The target is a VOC domain-containing protein from Alphaproteobacteria.

Target sequence: MTLSMRRIVLFTKNMPGMMAFYRDVLGLKVRKDEKGWKEFDANGCVIALHNGTSAVGRRPPKIGFWAKDIPAARQELVGRGAKMSKLMTGGGLVRCEGKDPDGNPFSISDRA

Starting binder: SGLSDEEKRKLATAKISEAVKEVVEHSKKAKDKKKAARKDKKVNKALGEAQKAEDNPKKWLKATEKLLAKAKKIVAS

The two are predicted to dock like this:
């Protein structure tokens, strides 16, 4: 038996802000738009938002997005309103990090 | 020059993309991984300094031009 990672579910008490971020700032296509449940196509995985209490721990899981040109992707995200860390290089890779409106961390990287 | 703020940001993005590519390609090919890591550290410091100008398109373009030159010098050292 082989499992495939299909969906990450984020709980939020700020559905309007989180919906706007994933749709308009990250630019993910809306897959489902239901009361209390939104889904976004993350190009091989689904990110879902569920109504519910959200508590971000001290070291929460980080969603890692891939992009071919990280400086260009960062500039696009910043232009759309994201607050992104500085660019970092290391080990032949480029990355930077951000947080969604609930404080859930994410990164963008050219790590395949 | 007569460039718009958007045009300045597009050019600056191209400069910083080129600078990062120089460093990444050098790091991938380097036999001495310790030396390559020290060069990455120097470039990361320069990236941090350049990004302080990020909010001003004119200063940002100039900062990324300087960053590109510096990255090439660090890689060649």
């Amino acid at each position: 038996m082989t499992l495939s990672m299909r969906r990450i579910v984020l709980f939020t008490k700020n559905m309007p802000g989180m919906m706007a971020f994933y749709r308009d700032v990250l630019g993910l296509k809306v897959r489902k738009d239901e009361k209390g449940w939104k889904e976004f196509d993350a190009n091989g995985c689904v990110i879902a938002l569920h109504n519910g209490t959200s508590a971000v721990g001290r070291r929460p899981p980080k969603i890692g997005f891939w992009a071919k040109d990280i400086p260009a992707a960062r500039q696009e995200l910043v232009g759309r309103g994201a607050k992104m860390s500085k660019l970092m290089t290391g080990g032949g890779l480029v990355r930077c990090e951000g947080k969604d409106p609930d404080g859930n961390p994410f990164s963008i990287s050219d790590r395949a | 020059s007569g460039l718009s703020d958007e045009e300045k940001r597009k050019l600056a993005t191209a400069k910083i993309s080129e600078a990062v590519k120089e460093v990444v390609e050098h790091s991938k090919k380097a036999k001495d991984k310790k030396k390559a890591a020290r060069k990455d550290k120097k470039v990361n410091k320069a990236l941090g300094e350049a990004q302080k100008a990020e909010d001003n398109p004119k200063k940002w373009l100039k900062a990324t031009e300087k960053l590109l030159a510096k990255a090439k010098k660090i890689v060649a050292s």

All structures and binding effects here are computed rather than measured, and would need testing in the laboratory.

## Position 17

What does p.Ser17Tyr, in the binder's first helix, do to the starting design? It is predicted to bind more weakly. Serine hydrogen-bonds to target Asp69 and touches Pro71. Tyrosine meets both but loses the bond, probably because its hydroxyl sits too far out. Binder Asp40 also loses its bond to target Thr89.

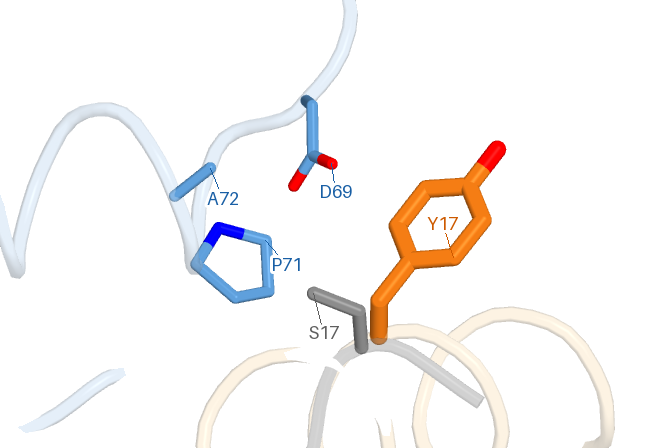
Binder p.Ser17Tyr beside target Asp69, Pro71 and Ala72, with the old side chain gray, the new one orange and target residues blue. Each close-up shows one of several predicted models, with close polar atoms joined by dashes; the text counts only contacts that most of the models share.

## Position 47

How does p.Leu47Arg in the second helix fare? It ranks far lower than the starting design. Leucine rests against target Leu87, whereas the arginine design has no reliable modelled placement. A long, charged side chain probably suits this hydrophobic spot poorly.

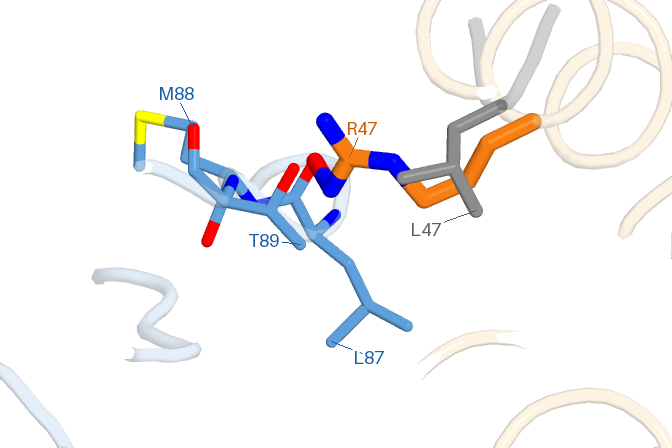
Binder p.Leu47Arg near target Leu87, Met88 and Thr89.

## Position 24

What follows from p.Val24Thr in the first helix? Predicted affinity is higher, and this design becomes the current lead. Threonine keeps valine's contact with target Gly92 and adds Leu93, while binder Ile16 gains target Pro71. The two side chains are similarly shaped and no new hydrogen bond appears, so a subtle change in fit may be responsible.

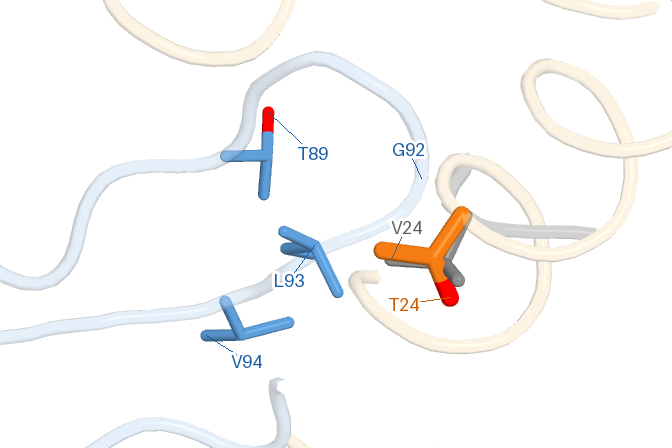
Binder p.Val24Thr with target Thr89, Gly92, Leu93 and Val94.

## Positions 16, 28, 47 and 54

What if the current lead takes p.Ile16Gln and p.Lys28Arg in the first helix, with p.Leu47Val and p.Glu54Asp in the second? The design comes out far behind in the prediction. Yet Gln16 still meets target Pro71 and Leu87, Arg28 adds a hydrogen bond to the target's Gly92 backbone, and Asp54 keeps the salt bridge to target Arg74. Val47, like leucine in the lead, only grazes target Leu87. These contacts do not explain the drop, and no single substitution can be blamed.

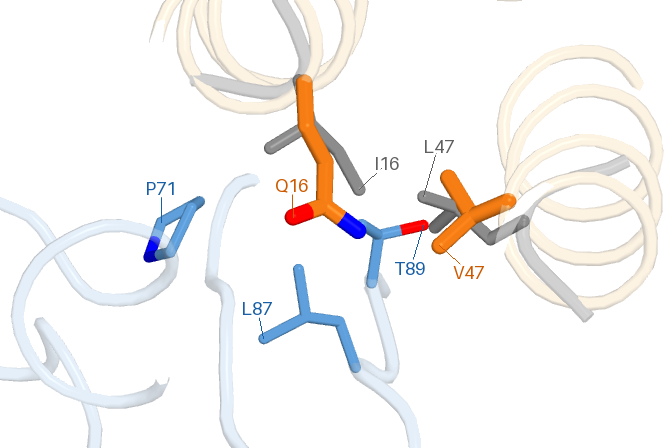
Binder p.Ile16Gln and p.Leu47Val near target Pro71, Leu87 and Thr89.

## Position 54

And p.Glu54Asp alone? It ranks lower than the current lead. Glutamate forms a salt bridge with target Arg74, which aspartate, one carbon shorter, now scarcely reaches. Aspartate did make that bridge in the previous design, so the shorter chain seems to make it less dependable.

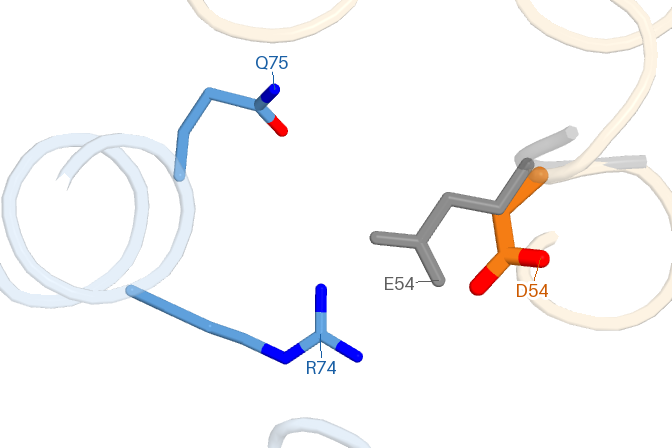
Binder p.Glu54Asp beside target Arg74 and Gln75.

## Positions 27, 47, 51 and 54

What comes of combining p.Ser27Phe in the first helix with p.Leu47His, p.Gln51Glu and p.Glu54Arg in the second? Predicted affinity is far lower, and the binding arrangement is uncertain. In the current lead, Ser27 and Leu47 only brush the target, Gln51 hydrogen-bonds to the target's Leu87 backbone, and Glu54 pairs with target Arg74. Glutamate cannot donate glutamine's bond, and Arg54 would face a like charge. Either could hurt, but neither is isolated.

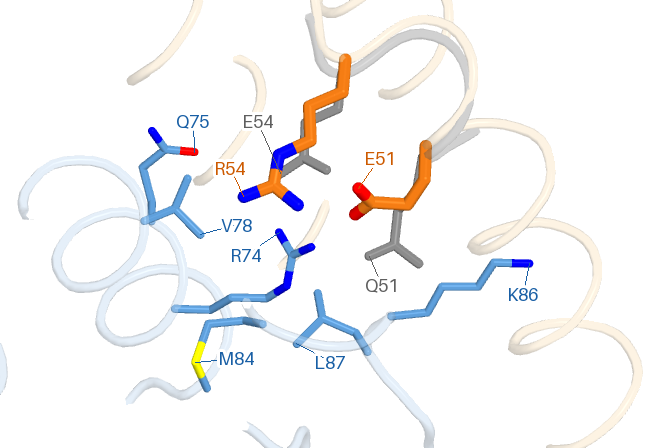
Binder p.Glu54Arg and p.Gln51Glu, laid onto the earlier design's pose, near target Arg74, Lys86 and Leu87.

## Isoleucine at 24

Does p.Thr24Ile alter the prediction? The design ranks about level with the current lead, which stays. Isoleucine, also branched near the backbone, touches the same target residues, Gly92 and Leu93. Binder Ser27 gains a bond to the Gly92 backbone, perhaps offsetting contacts lost by binder Ile16 and Val20.

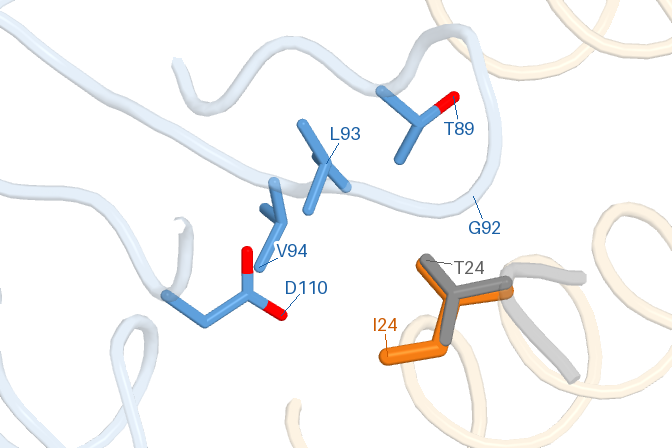
Binder p.Thr24Ile with target Gly92, Leu93 and their neighbors.

## Glutamine at 24

How does p.Thr24Gln compare? It is predicted to bind more weakly. Glutamine hydrogen-bonds to target Asp110 and the Gly92 backbone, but gives up Leu93, and binder Val20 loses target Pro71. Compact packing seems to matter more here than extra polar bonds, which must compete with water.

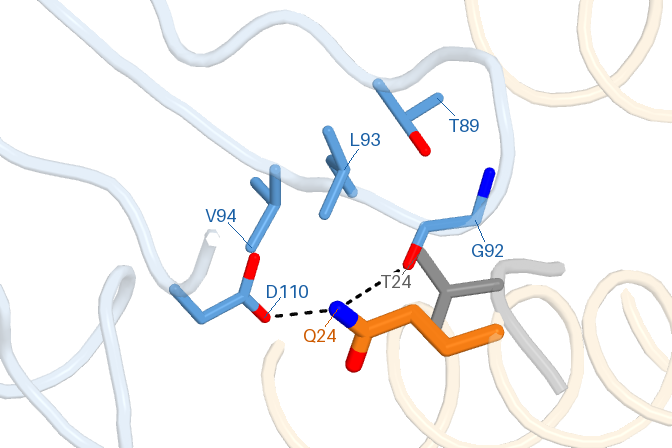
Binder p.Thr24Gln with target Gly92, Leu93 and Asp110.

## Positions 13, 16, 24 and 48

What is the joint effect of p.Thr13Arg, p.Ile16Met and p.Thr24Val in the first helix and p.Gly48Ala in the second? The design falls behind the current lead in the prediction. Arg13 adds target Gln75 to its Ala72 contact, Met16 keeps isoleucine's partners, Val24 trades target Leu93 for Val94, and Ala48 leans on target Lys86. Binder Ser17 and Val20 lose target Pro71 and Thr89, respectively. Those losses may matter, but cannot be traced to one substitution.

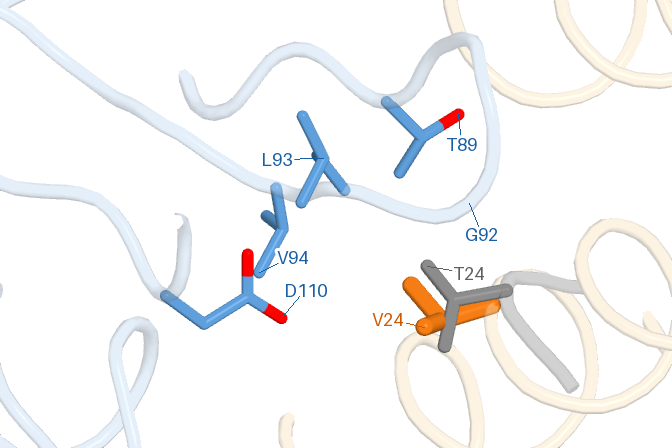
Binder p.Thr24Val near target Gly92, Leu93 and Val94.

## Position 13

What happens with p.Thr13Val in the first helix? This design is predicted to bind more tightly and becomes the current lead, retaining Thr24. Threonine touches target Ala72, while valine also reaches Pro71 and Gln75. Replacing a hydroxyl with a methyl probably suits the nonpolar proline and alanine on this target helix. Binder Trp60 also gains target Gln75, although Ile16 loses target Leu87.

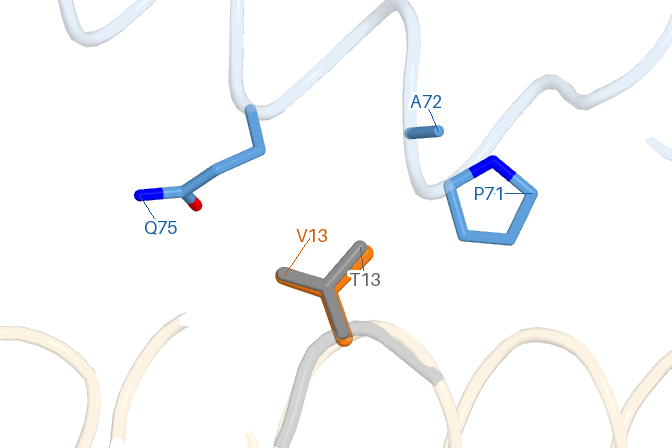
Binder p.Thr13Val against target Pro71, Ala72 and Gln75.

## Position 51

Where does p.Gln51Asn in the second helix rank? Predicted affinity is essentially unchanged, and the substitution is not kept. The shorter amide still touches target Lys86 but exchanges the Leu87 backbone bond for one to target Arg74. Gains and losses elsewhere may likewise cancel.

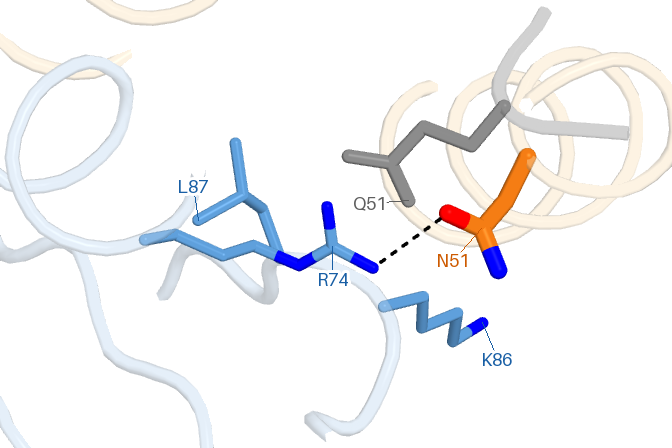
Binder p.Gln51Asn among target Arg74, Lys86 and Leu87.

## Position 22

What about p.Glu22Ile in the first helix? It ranks about the same, leaving the current lead in place. Neither side chain makes lasting contact with the target, which probably explains why removing the charge matters so little.

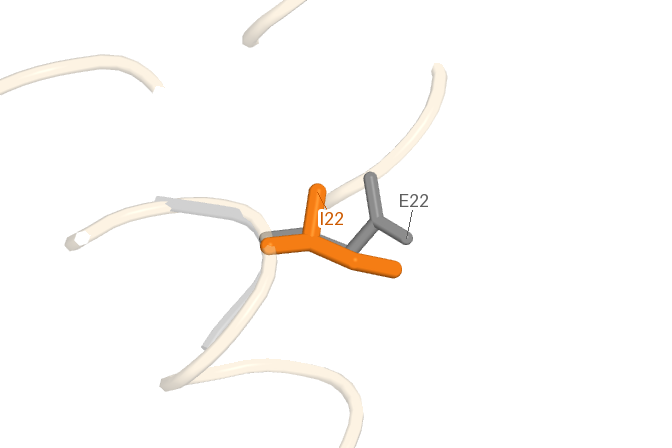
Binder p.Glu22Ile, with no target residue close enough to be drawn.

## Position 44

How does the design respond to p.Asn44Ser in the second helix? It ranks lower. Asparagine lies against target Met88 and Thr89 and hydrogen-bonds to both the backbone and side chain of Thr89. Serine hardly meets Thr89 and appears too short to replace the amide along this strand.

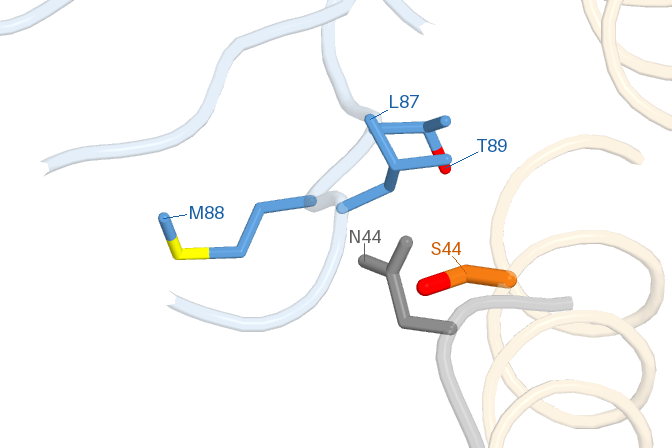
Binder p.Asn44Ser beside target Leu87, Met88 and Thr89.

## Positions 22, 24, 43 and 60

What results from p.Glu22Ile and p.Thr24Val in the first helix, p.Val43Phe in the second and p.Trp60Phe in the third? The design comes out ahead in the prediction and becomes the current lead, carrying all four forward. Phe43 reaches target Thr89, which Val43 did not, and Val24 adds Thr89 to its Gly92 and Leu93 contacts. Ile22 stays clear of the target, and Phe60 loses tryptophan's contact with target Gln75. Binder Ser27 and Gly48 gain bonds to target Gly92 and Lys86.

Fuller packing around Thr89 is a plausible cause, but no substitution earns sole credit. Valine at 24 ranked below threonine earlier, so its value may depend on its neighbors.

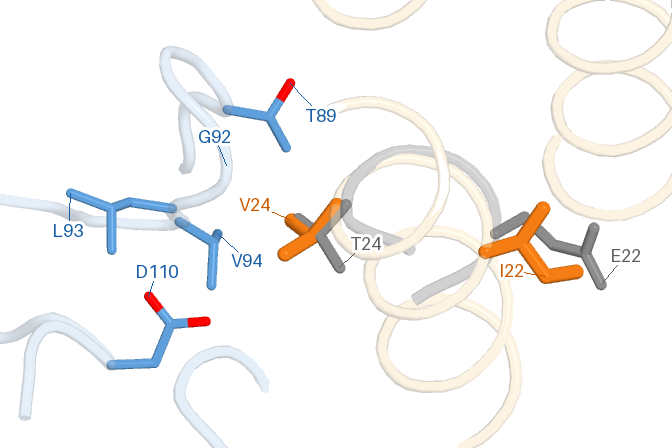
Binder p.Thr24Val and p.Glu22Ile, with target Thr89, Gly92 and Leu93.

## Positions 16, 17, 27 and 40

How do p.Ile16Arg, p.Ser17His and p.Ser27Gly in the first helix fare alongside p.Asp40Glu in the second? The design ranks far lower, with no trustworthy model of the complex. In the current lead, Ile16 touches target Pro71, while Ser17, Ser27 and Asp40 hydrogen-bond to target Asp69, Gly92 and Thr89. Changing these short polar groups and placing a charge beside Pro71 could all contribute.

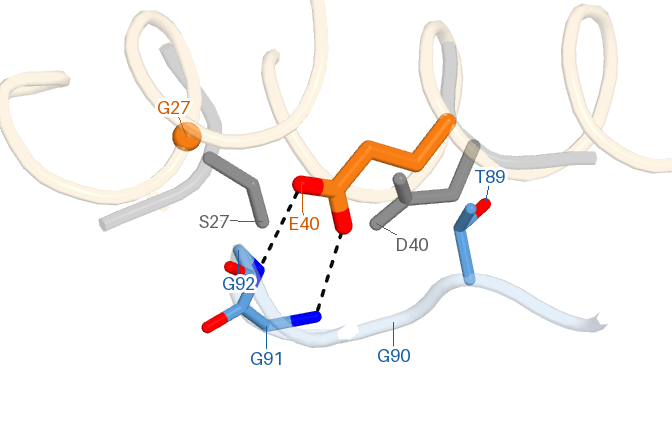
Binder p.Asp40Glu and p.Ser27Gly near target Thr89, Gly90, Gly91 and Gly92.

## Position 40

What does p.Asp40Gly do by itself? The design is predicted to bind far more weakly. Aspartate hydrogen-bonds to target Thr89 and touches Gly90, whereas glycine keeps only a glancing contact with Thr89. Binder Val24, Ser27 and Asn44 also lose contacts, suggesting that aspartate steadies this whole region. Glycine may additionally loosen the helix.

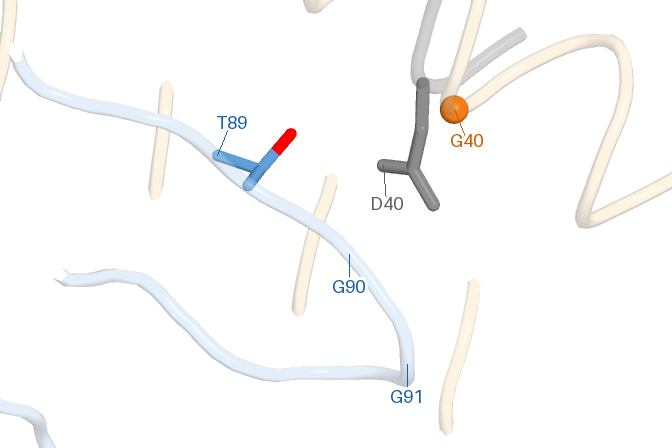
Binder p.Asp40Gly beside target Thr89, Gly90 and Gly91.

## What the predictions favor

The best design carries p.Thr13Val, p.Glu22Ile, p.Val43Phe and p.Trp60Phe, with position 24 back at valine. It ranks far higher than the start, and its predicted interface is confident.

Final binder: SGLSDEEKRKLAVAKISEAVKIVVEHSKKAKDKKKAARKDKKFNKALGEAQKAEDNPKKFLKATEKLLAKAKKIVAS

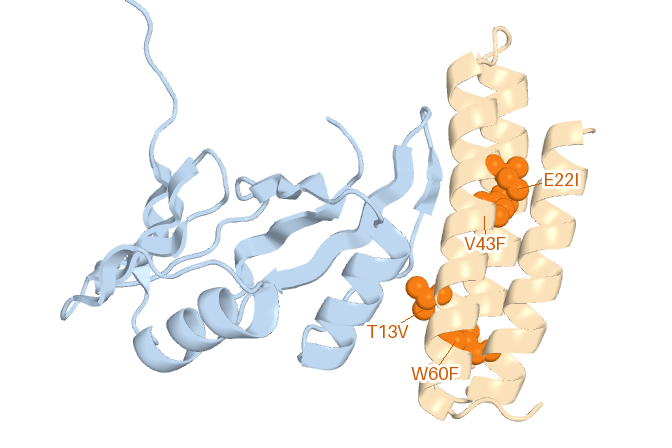
The final complex, with the target pale blue, the binder pale orange and side chains that differ from the start as orange spheres.

On the binder's first helix, the predictions favor nonpolar Val13, Ile16 and Val20 around target Pro71, with a small hydrogen-bonding serine at 17 for target Asp69. Position 24 suits a compact, branched side chain against target Gly92 and Leu93, while position 22 appears tolerant.

On the second helix, they favor Asp40 and Asn44 bonding to target Thr89, hydrophobic Leu47 against target Leu87, an amide at 51, and glutamate at 54 to reach target Arg74. Phe43 adds packing at Thr89, though its benefit is not isolated.

They disfavor shortening the side chains at 40, 44 or 54, and placing tyrosine at 17, glutamine at 24 or arginine at 47.